User: The target is V-type ATP synthase subunit F from Thermoprotei: MMVGLSLDEKFRILELVGVECHVVKSEDEALAAFKNLLGRTEVLVVDEDLYEKLSQAMRREIEDARKPPLIVVIPSFRGPRRVILKELRKAISKAVGVELVVFKDLL

The starting nanobody, numbered sequentially, is: QVQLVETGGGLVQPGGSLRLSCTASGFPIIFLVMTWYRQAPGKQRELVAVIMPFDGRTNYTDSVRGRFTISRDNTKNMVYLQMNSLKPEDTAVYYCNVEGLNSWGQGTQVTVSS

Predicted starting complex, target first:
Amino acid sequence: MMVGLSLDEKFRILELVGVECHVVKSEDEALAAFKNLLGRTEVLVVDEDLYEKLSQAMRREIEDARKPPLIVVIPSFRGPRRVILKELRKAISKAVGVELVVFKDLL
Amino acid sequence: QVQLVETGGGLVQPGGSLRLSCTASGFPIIFLVMTWYRQAPGKQRELVAVIMPFDGRTNYTDSVRGRFTISRDNTKNMVYLQMNSLKPEDTAVYYCNVEGLNSWGQGTQVTVSS
Repeated sequence: MMVGLSLDEKFRILELVGVECHVVKSEDEALAAFKNLLGRTEVLVVDEDLYEKLSQAMRREIEDARKPPLIVVIPSFRGPRRVILKELRKAISKAVGVELVVFKDLL
Repeated sequence: QVQLVETGGGLVQPGGSLRLSCTASGFPIIFLVMTWYRQAPGKQRELVAVIMPFDGRTNYTDSVRGRFTISRDNTKNMVYLQMNSLKPEDTAVYYCNVEGLNSWGQGTQVTVSS
């Protein structure tokens, strides 16, 4: 089960490929959601913007978790790094075993 | 499932250099926050260096800044820690890890001694 967490509604595009996305409005809500998601998934997908804001807090929560997820960090959909989405599509497709056709429309 | 293997530790004199290597398998490290930690005897494991996905921005704990350099090769799926100007205080087991992974390998021993 792959789960996603972000402050950006555009992140929900990953729902089309089976990621259970949680999009929240604030850093406090994001940390609370992160705590609730620990132990629920093997892979947690976050965007760079959220990771930059919460990385220290996330590390503290992971240290106490029994079965923490692999944290996969993807580029923000608004940033200058959107050009690498072709590589992201290939990597996510390989990891989840499906072709992420929807990412074609983001380029 | 990500698997990580650390190599390159050893015995070195103060002021010397070592380069640690981490071979990662199971997932492309370009998407992962890769880290080096270390643990000295009787101390808690501490974060040493971080390299961010994609653009490869780095950060370091203060005690190693300017002496240690984390880097990676995304095509080989490897992470490195170049350690220069080594001090006895750097003596520890060094671990490569991934943000979110709470499983630690054997690590690689670095001993800085006369």

Advisor: All structures and outcomes here are computed predictions, not experimental measurements.

User: What does P28S+L32E in the binder's CDR1 do?

Advisor: The variant is expected to be a weaker binder, and it has no reliable pose. In the parent, P28 grazes target A91 and L32 rests on target L70. A charge beside that leucine may be costly, but the two mutations are not separated here.

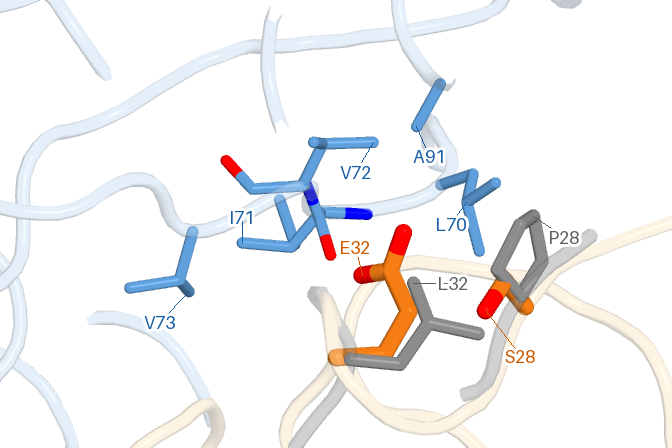
P28S+L32E is overlaid on the parent's pose near target L70, V72 and A91, with old side chains gray, new ones orange and target residues blue. In every panel, a dashed line is a polar contact in that particular model; the description keeps to bonds found in a majority of the models.

User: And E99D, in CDR3?

Advisor: E99D is predicted to be helpful, so it joins the parent. Aspartate keeps the hydrogen bond to target Y51 and the salt bridge to R59, but gives up some packing and a backbone hydrogen bond with I71. The contacts don't explain the gain; perhaps the shorter acid fits more comfortably.

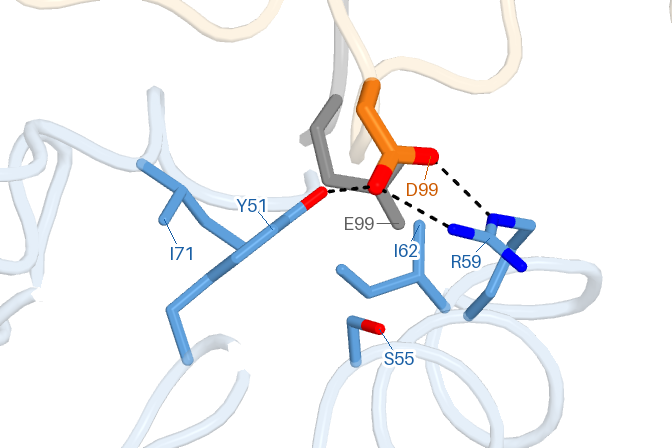
E99D is shown with target Y51, R59 and I71.

User: What about F27W in CDR1?

Advisor: This variant is expected to be a stronger binder and becomes the parent. Phenylalanine touches target L70 and V72, while tryptophan also reaches M2, V43 and A95. The larger ring probably covers more of this nonpolar patch.

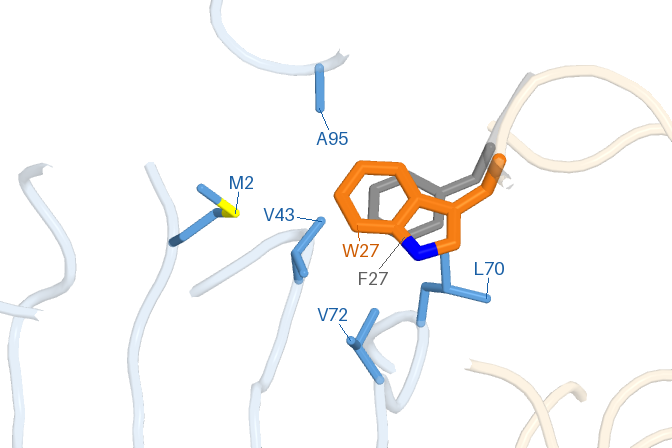
F27W is shown with target M2, V43, L70, V72 and A95.

User: How does V50L+N102Y fare?

Advisor: The pair is computed to be unfavorable. Binder position 50, in CDR2, makes no lasting target contact with either side chain. In CDR3, N102 hydrogen-bonds to the backbone of target I62 and A65 and touches P68, whereas tyrosine lies against I62 and E63. Losing those bonds may matter, though V50L could also contribute.

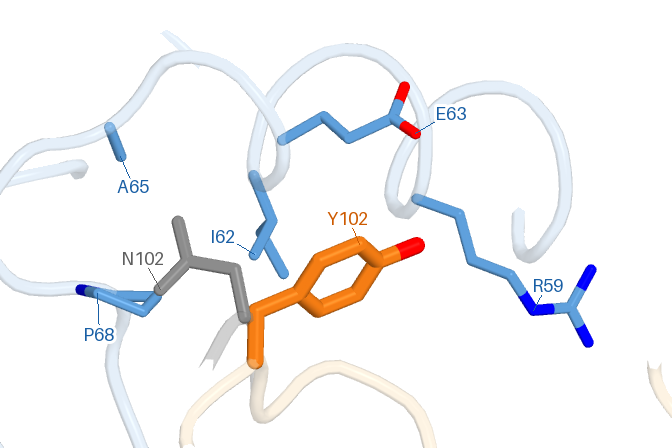
N102Y is shown with target I62, E63, A65 and P68.

User: What happens with L32S?

Advisor: It is expected to hurt badly, and no trustworthy pose emerges. The parent's L32 sits against target L70 and V72. Small, polar serine presumably cannot cover this hydrophobic strand, which also fits the result for the variant containing L32E.

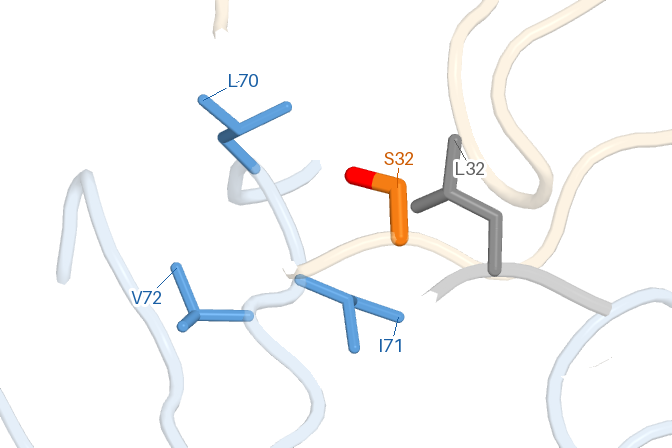
L32S is shown with target L70, I71 and V72.

User: And L101G+N102Y in CDR3?

Advisor: The combination is predicted to be harmful. Binder L101 has no stable target contact, and glycine adds a backbone hydrogen bond with target P69, but Y102 forfeits the asparagine's hydrogen bonds and only brushes P68. The pose moves, bringing binder V98 onto target L70 and costing D99 its packing on R59. Neither mutation can be blamed individually.

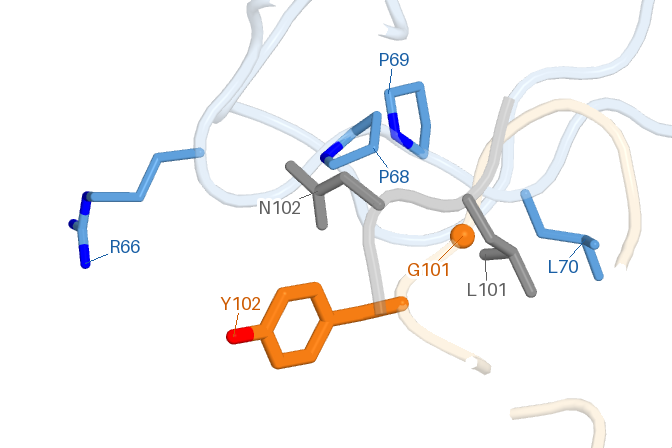
L101G+N102Y is shown near target P68, P69 and L70, with the old binder overlaid on the new pose.

User: What does V33I+G100N do?

Advisor: The variant is expected to be a much weaker binder. In CDR1, I33 extends valine's contact with target Y51 to I71 and V73. In CDR3, N100, like glycine, only skims the target around I62 and P68. The binder shifts, and despite some new packing, its N102 loses both hydrogen bonds to the target backbone. Either added bulk could be responsible.

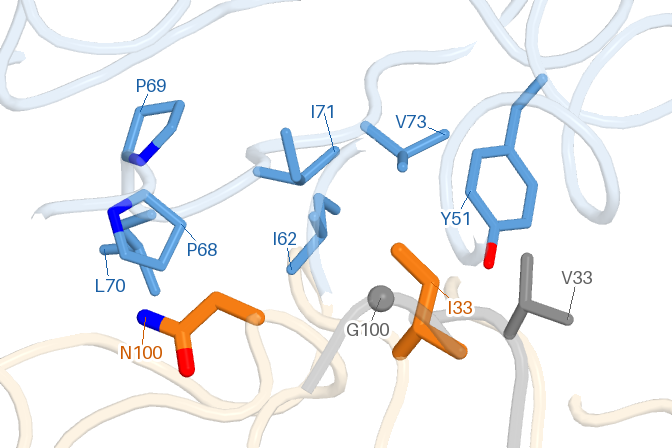
V33I+G100N is shown with target Y51, I62, P68, I71 and V73.

User: What about P53R in CDR2?

Advisor: P53R is computed to be strongly unfavorable, leaving the pose uncertain. Proline nestles against target V73. A long, charged side chain probably suits that nonpolar spot poorly, and the loop may also miss proline's rigidity.

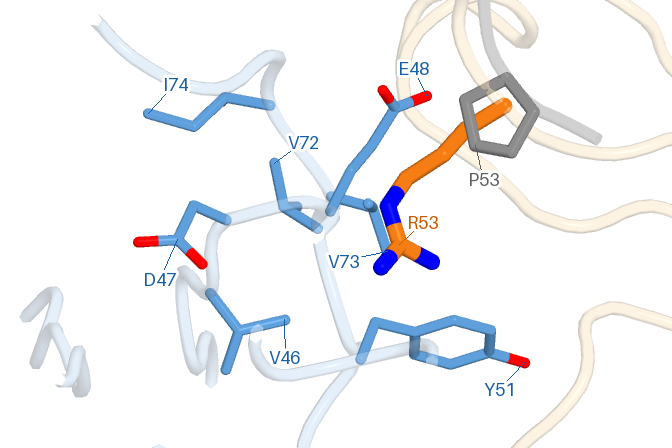
P53R is overlaid on the parent's pose near target E48, Y51 and V73.

User: And D99L?

Advisor: It is predicted to be very harmful, with no dependable pose. Leucine is close to aspartate in size but can form neither the hydrogen bond to target Y51 nor the salt bridge to R59, so these polar links seem important.

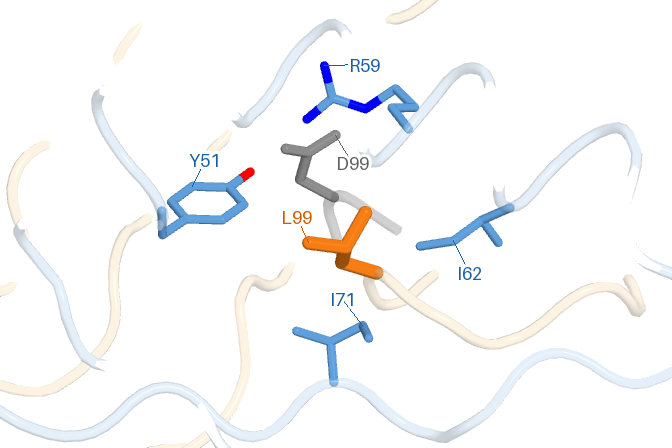
D99L is shown with target Y51, R59 and I71.

User: How does going back with D99E compare?

Advisor: The reversal is expected to hurt. Glutamate keeps both polar links and restores the backbone hydrogen bond with target I71, while binder V98 gains contact with L70. Those additions don't account for the outcome, but both comparisons favor the shorter acid.

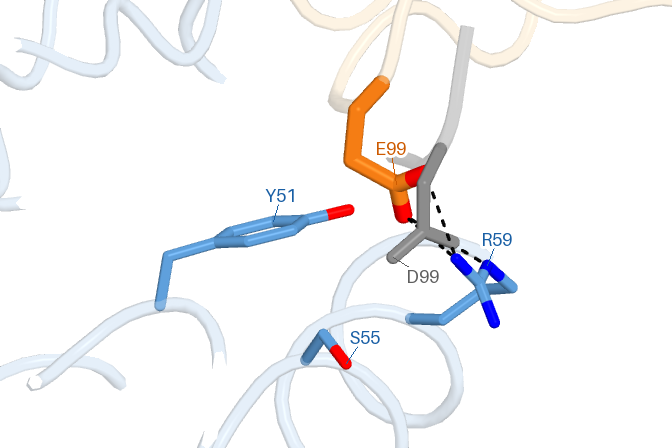
D99E is shown with target Y51, S55 and R59.

User: What does W27F+N102G do?

Advisor: Together they are computed to be highly unfavorable. F27 keeps target L70, V72 and A95 but no longer reaches M2 or V43, and G102 cannot make the side-chain hydrogen bonds to the backbone of target I62 and A65. The earlier F27W result suggests that the smaller ring explains part of the loss.

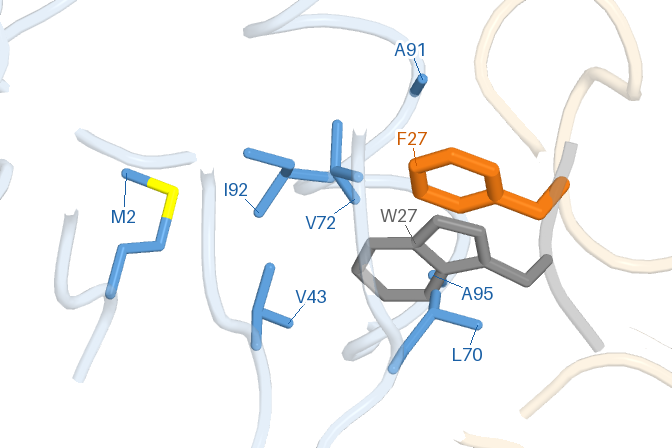
W27F is shown with target M2, V43, L70, V72 and A95.

User: And F31W in CDR1?

Advisor: The variant is expected to be a weaker binder. Tryptophan retains the backbone hydrogen bond with target V73 and the packing on V72, I74, L88 and A91, but loses E87. With no new partners for the bigger ring, phenylalanine may already fill this space between strand and helix.

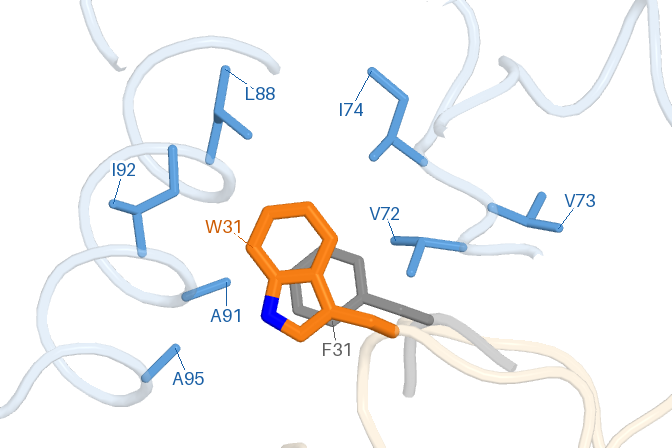
F31W is shown with target V72, V73, I74, L88 and A91.

User: What about G100P+N102Y?

Advisor: This pair is predicted to be helpful, and both mutations enter the parent. Where glycine hardly meets the target, P100 packs against Y51, M58, R59, I62 and I71, and its backbone hydrogen-bonds to R59. Y102 trades the asparagine's hydrogen bonds for packing on target P69 and L70, while binder L101 gains target I62 and E63. Proline may shape the loop so that tyrosine sits differently than in the earlier N102Y variants, but neither mutation is tested alone.

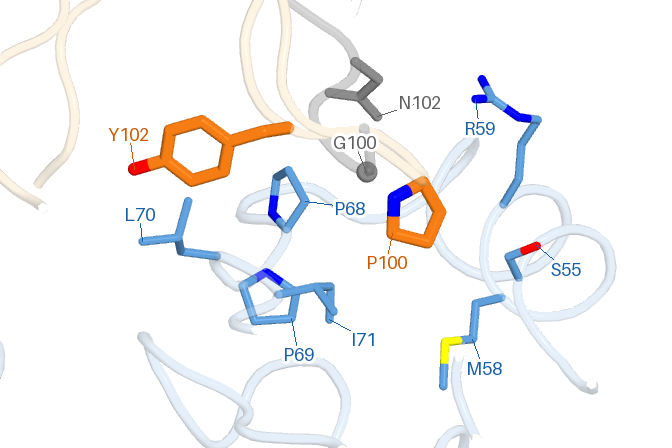
G100P+N102Y is shown with target M58, R59, P69, L70 and I71.

User: How does Y102W do on that parent?

Advisor: It is expected to hurt. Tyrosine lies on target P69 and L70, whereas tryptophan finds no consistent contact. The bulkier ring apparently cannot settle in the same place.

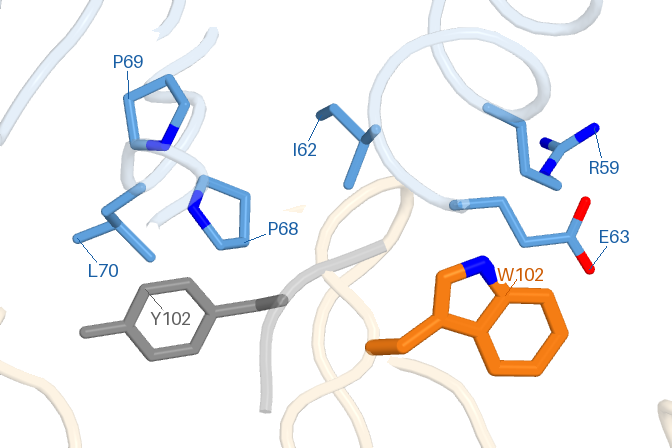
Y102W is shown with target P68, P69 and L70.

User: And P28S by itself?

Advisor: P28S is computed to be unfavorable. Proline now rests on target A91, and serine loses that contact. Proline may also steady CDR1 next to binder W27.

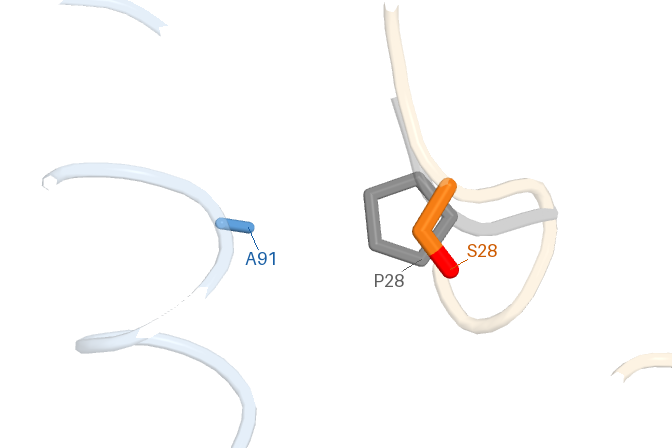
P28S is shown with target A91.

User: What happens with W27M+Y102V?

Advisor: A much weaker binder is expected. W27 spans target M2, V43, L70, V72, A91, I92 and A95, of which methionine keeps only L70 and V72. V102 leaves target P69 and L70 and just grazes I62. Binder F31 changes some partners, and P100 loses target Y51. Both smaller side chains cover less surface, though their shares of the loss are unknown.

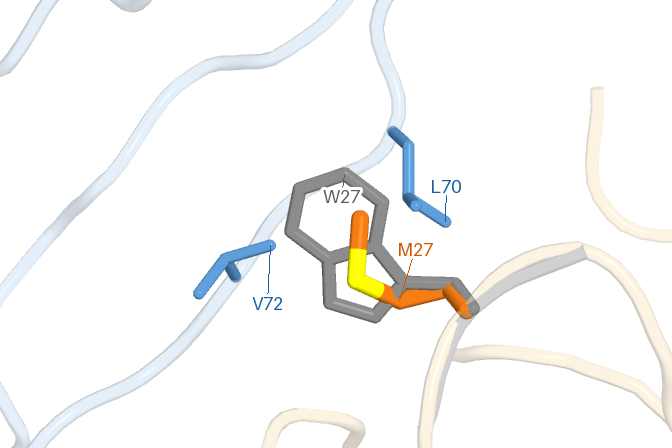
W27M is shown near target L70 and V72, with the old binder overlaid on the new pose.

User: And Y102R?

Advisor: Y102R is predicted to be severely harmful. Arginine abandons target P69 and L70 for I62 and E63, hydrogen-bonding to the E63 backbone. Meanwhile binder P100 loses its Y51 contact and its hydrogen bond to R59, and binder L101 loses I62. One new bond seems a poor trade for unsettling the loop.

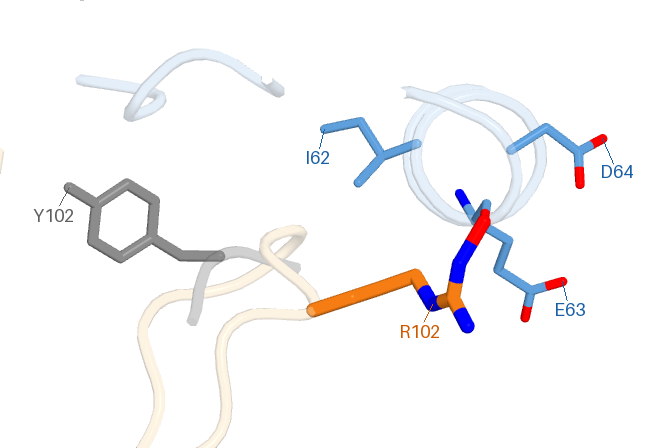
Y102R is shown near target I62, E63 and D64, with the old binder overlaid on the new pose.

User: Which design comes out best?

Advisor: The one carrying F27W+E99D+G100P+N102Y. It is expected to be a much stronger binder than the start, with moderate confidence in its modelled interface.

Its sequence is: QVQLVETGGGLVQPGGSLRLSCTASGWPIIFLVMTWYRQAPGKQRELVAVIMPFDGRTNYTDSVRGRFTISRDNTKNMVYLQMNSLKPEDTAVYYCNVDPLYSWGQGTQVTVSS

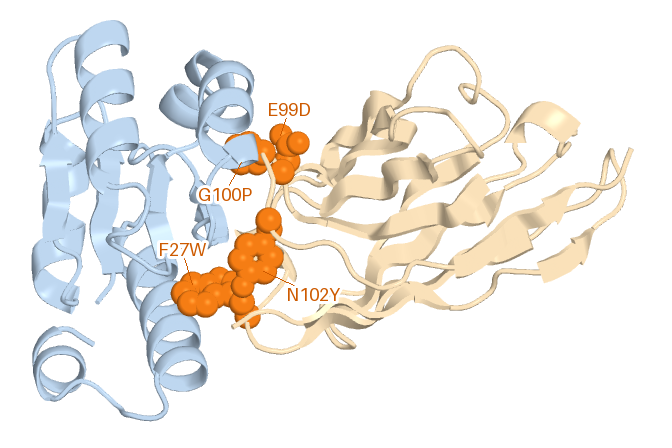
The final complex shows the target in pale blue, the binder in pale orange and the mutated side chains as orange spheres.

User: What does this target want from a binder?

Advisor: The predictions favor nonpolar cover over the target's L70 to I74 strand and the neighboring helix around A91. On the binder, that means a broad tryptophan at 27, phenylalanine at 31, leucine at 32, and prolines at 28 and 53.

At target Y51 and R59, they favor a short acid at binder 99, along with proline at 100 paired with tyrosine at 102, which covers target P69 and L70. Binder R57 also forms modelled salt bridges with target E48 and E52, though no variant tests them.

They disfavor polar residues at binder 32, serine at 28, arginine at 53 or 102, a smaller side chain at 27, and leucine or the longer acid at 99. Extra bulk appears useful only where there is surface to reach: tryptophan is predicted to help at 27 but to hurt at 31 and 102.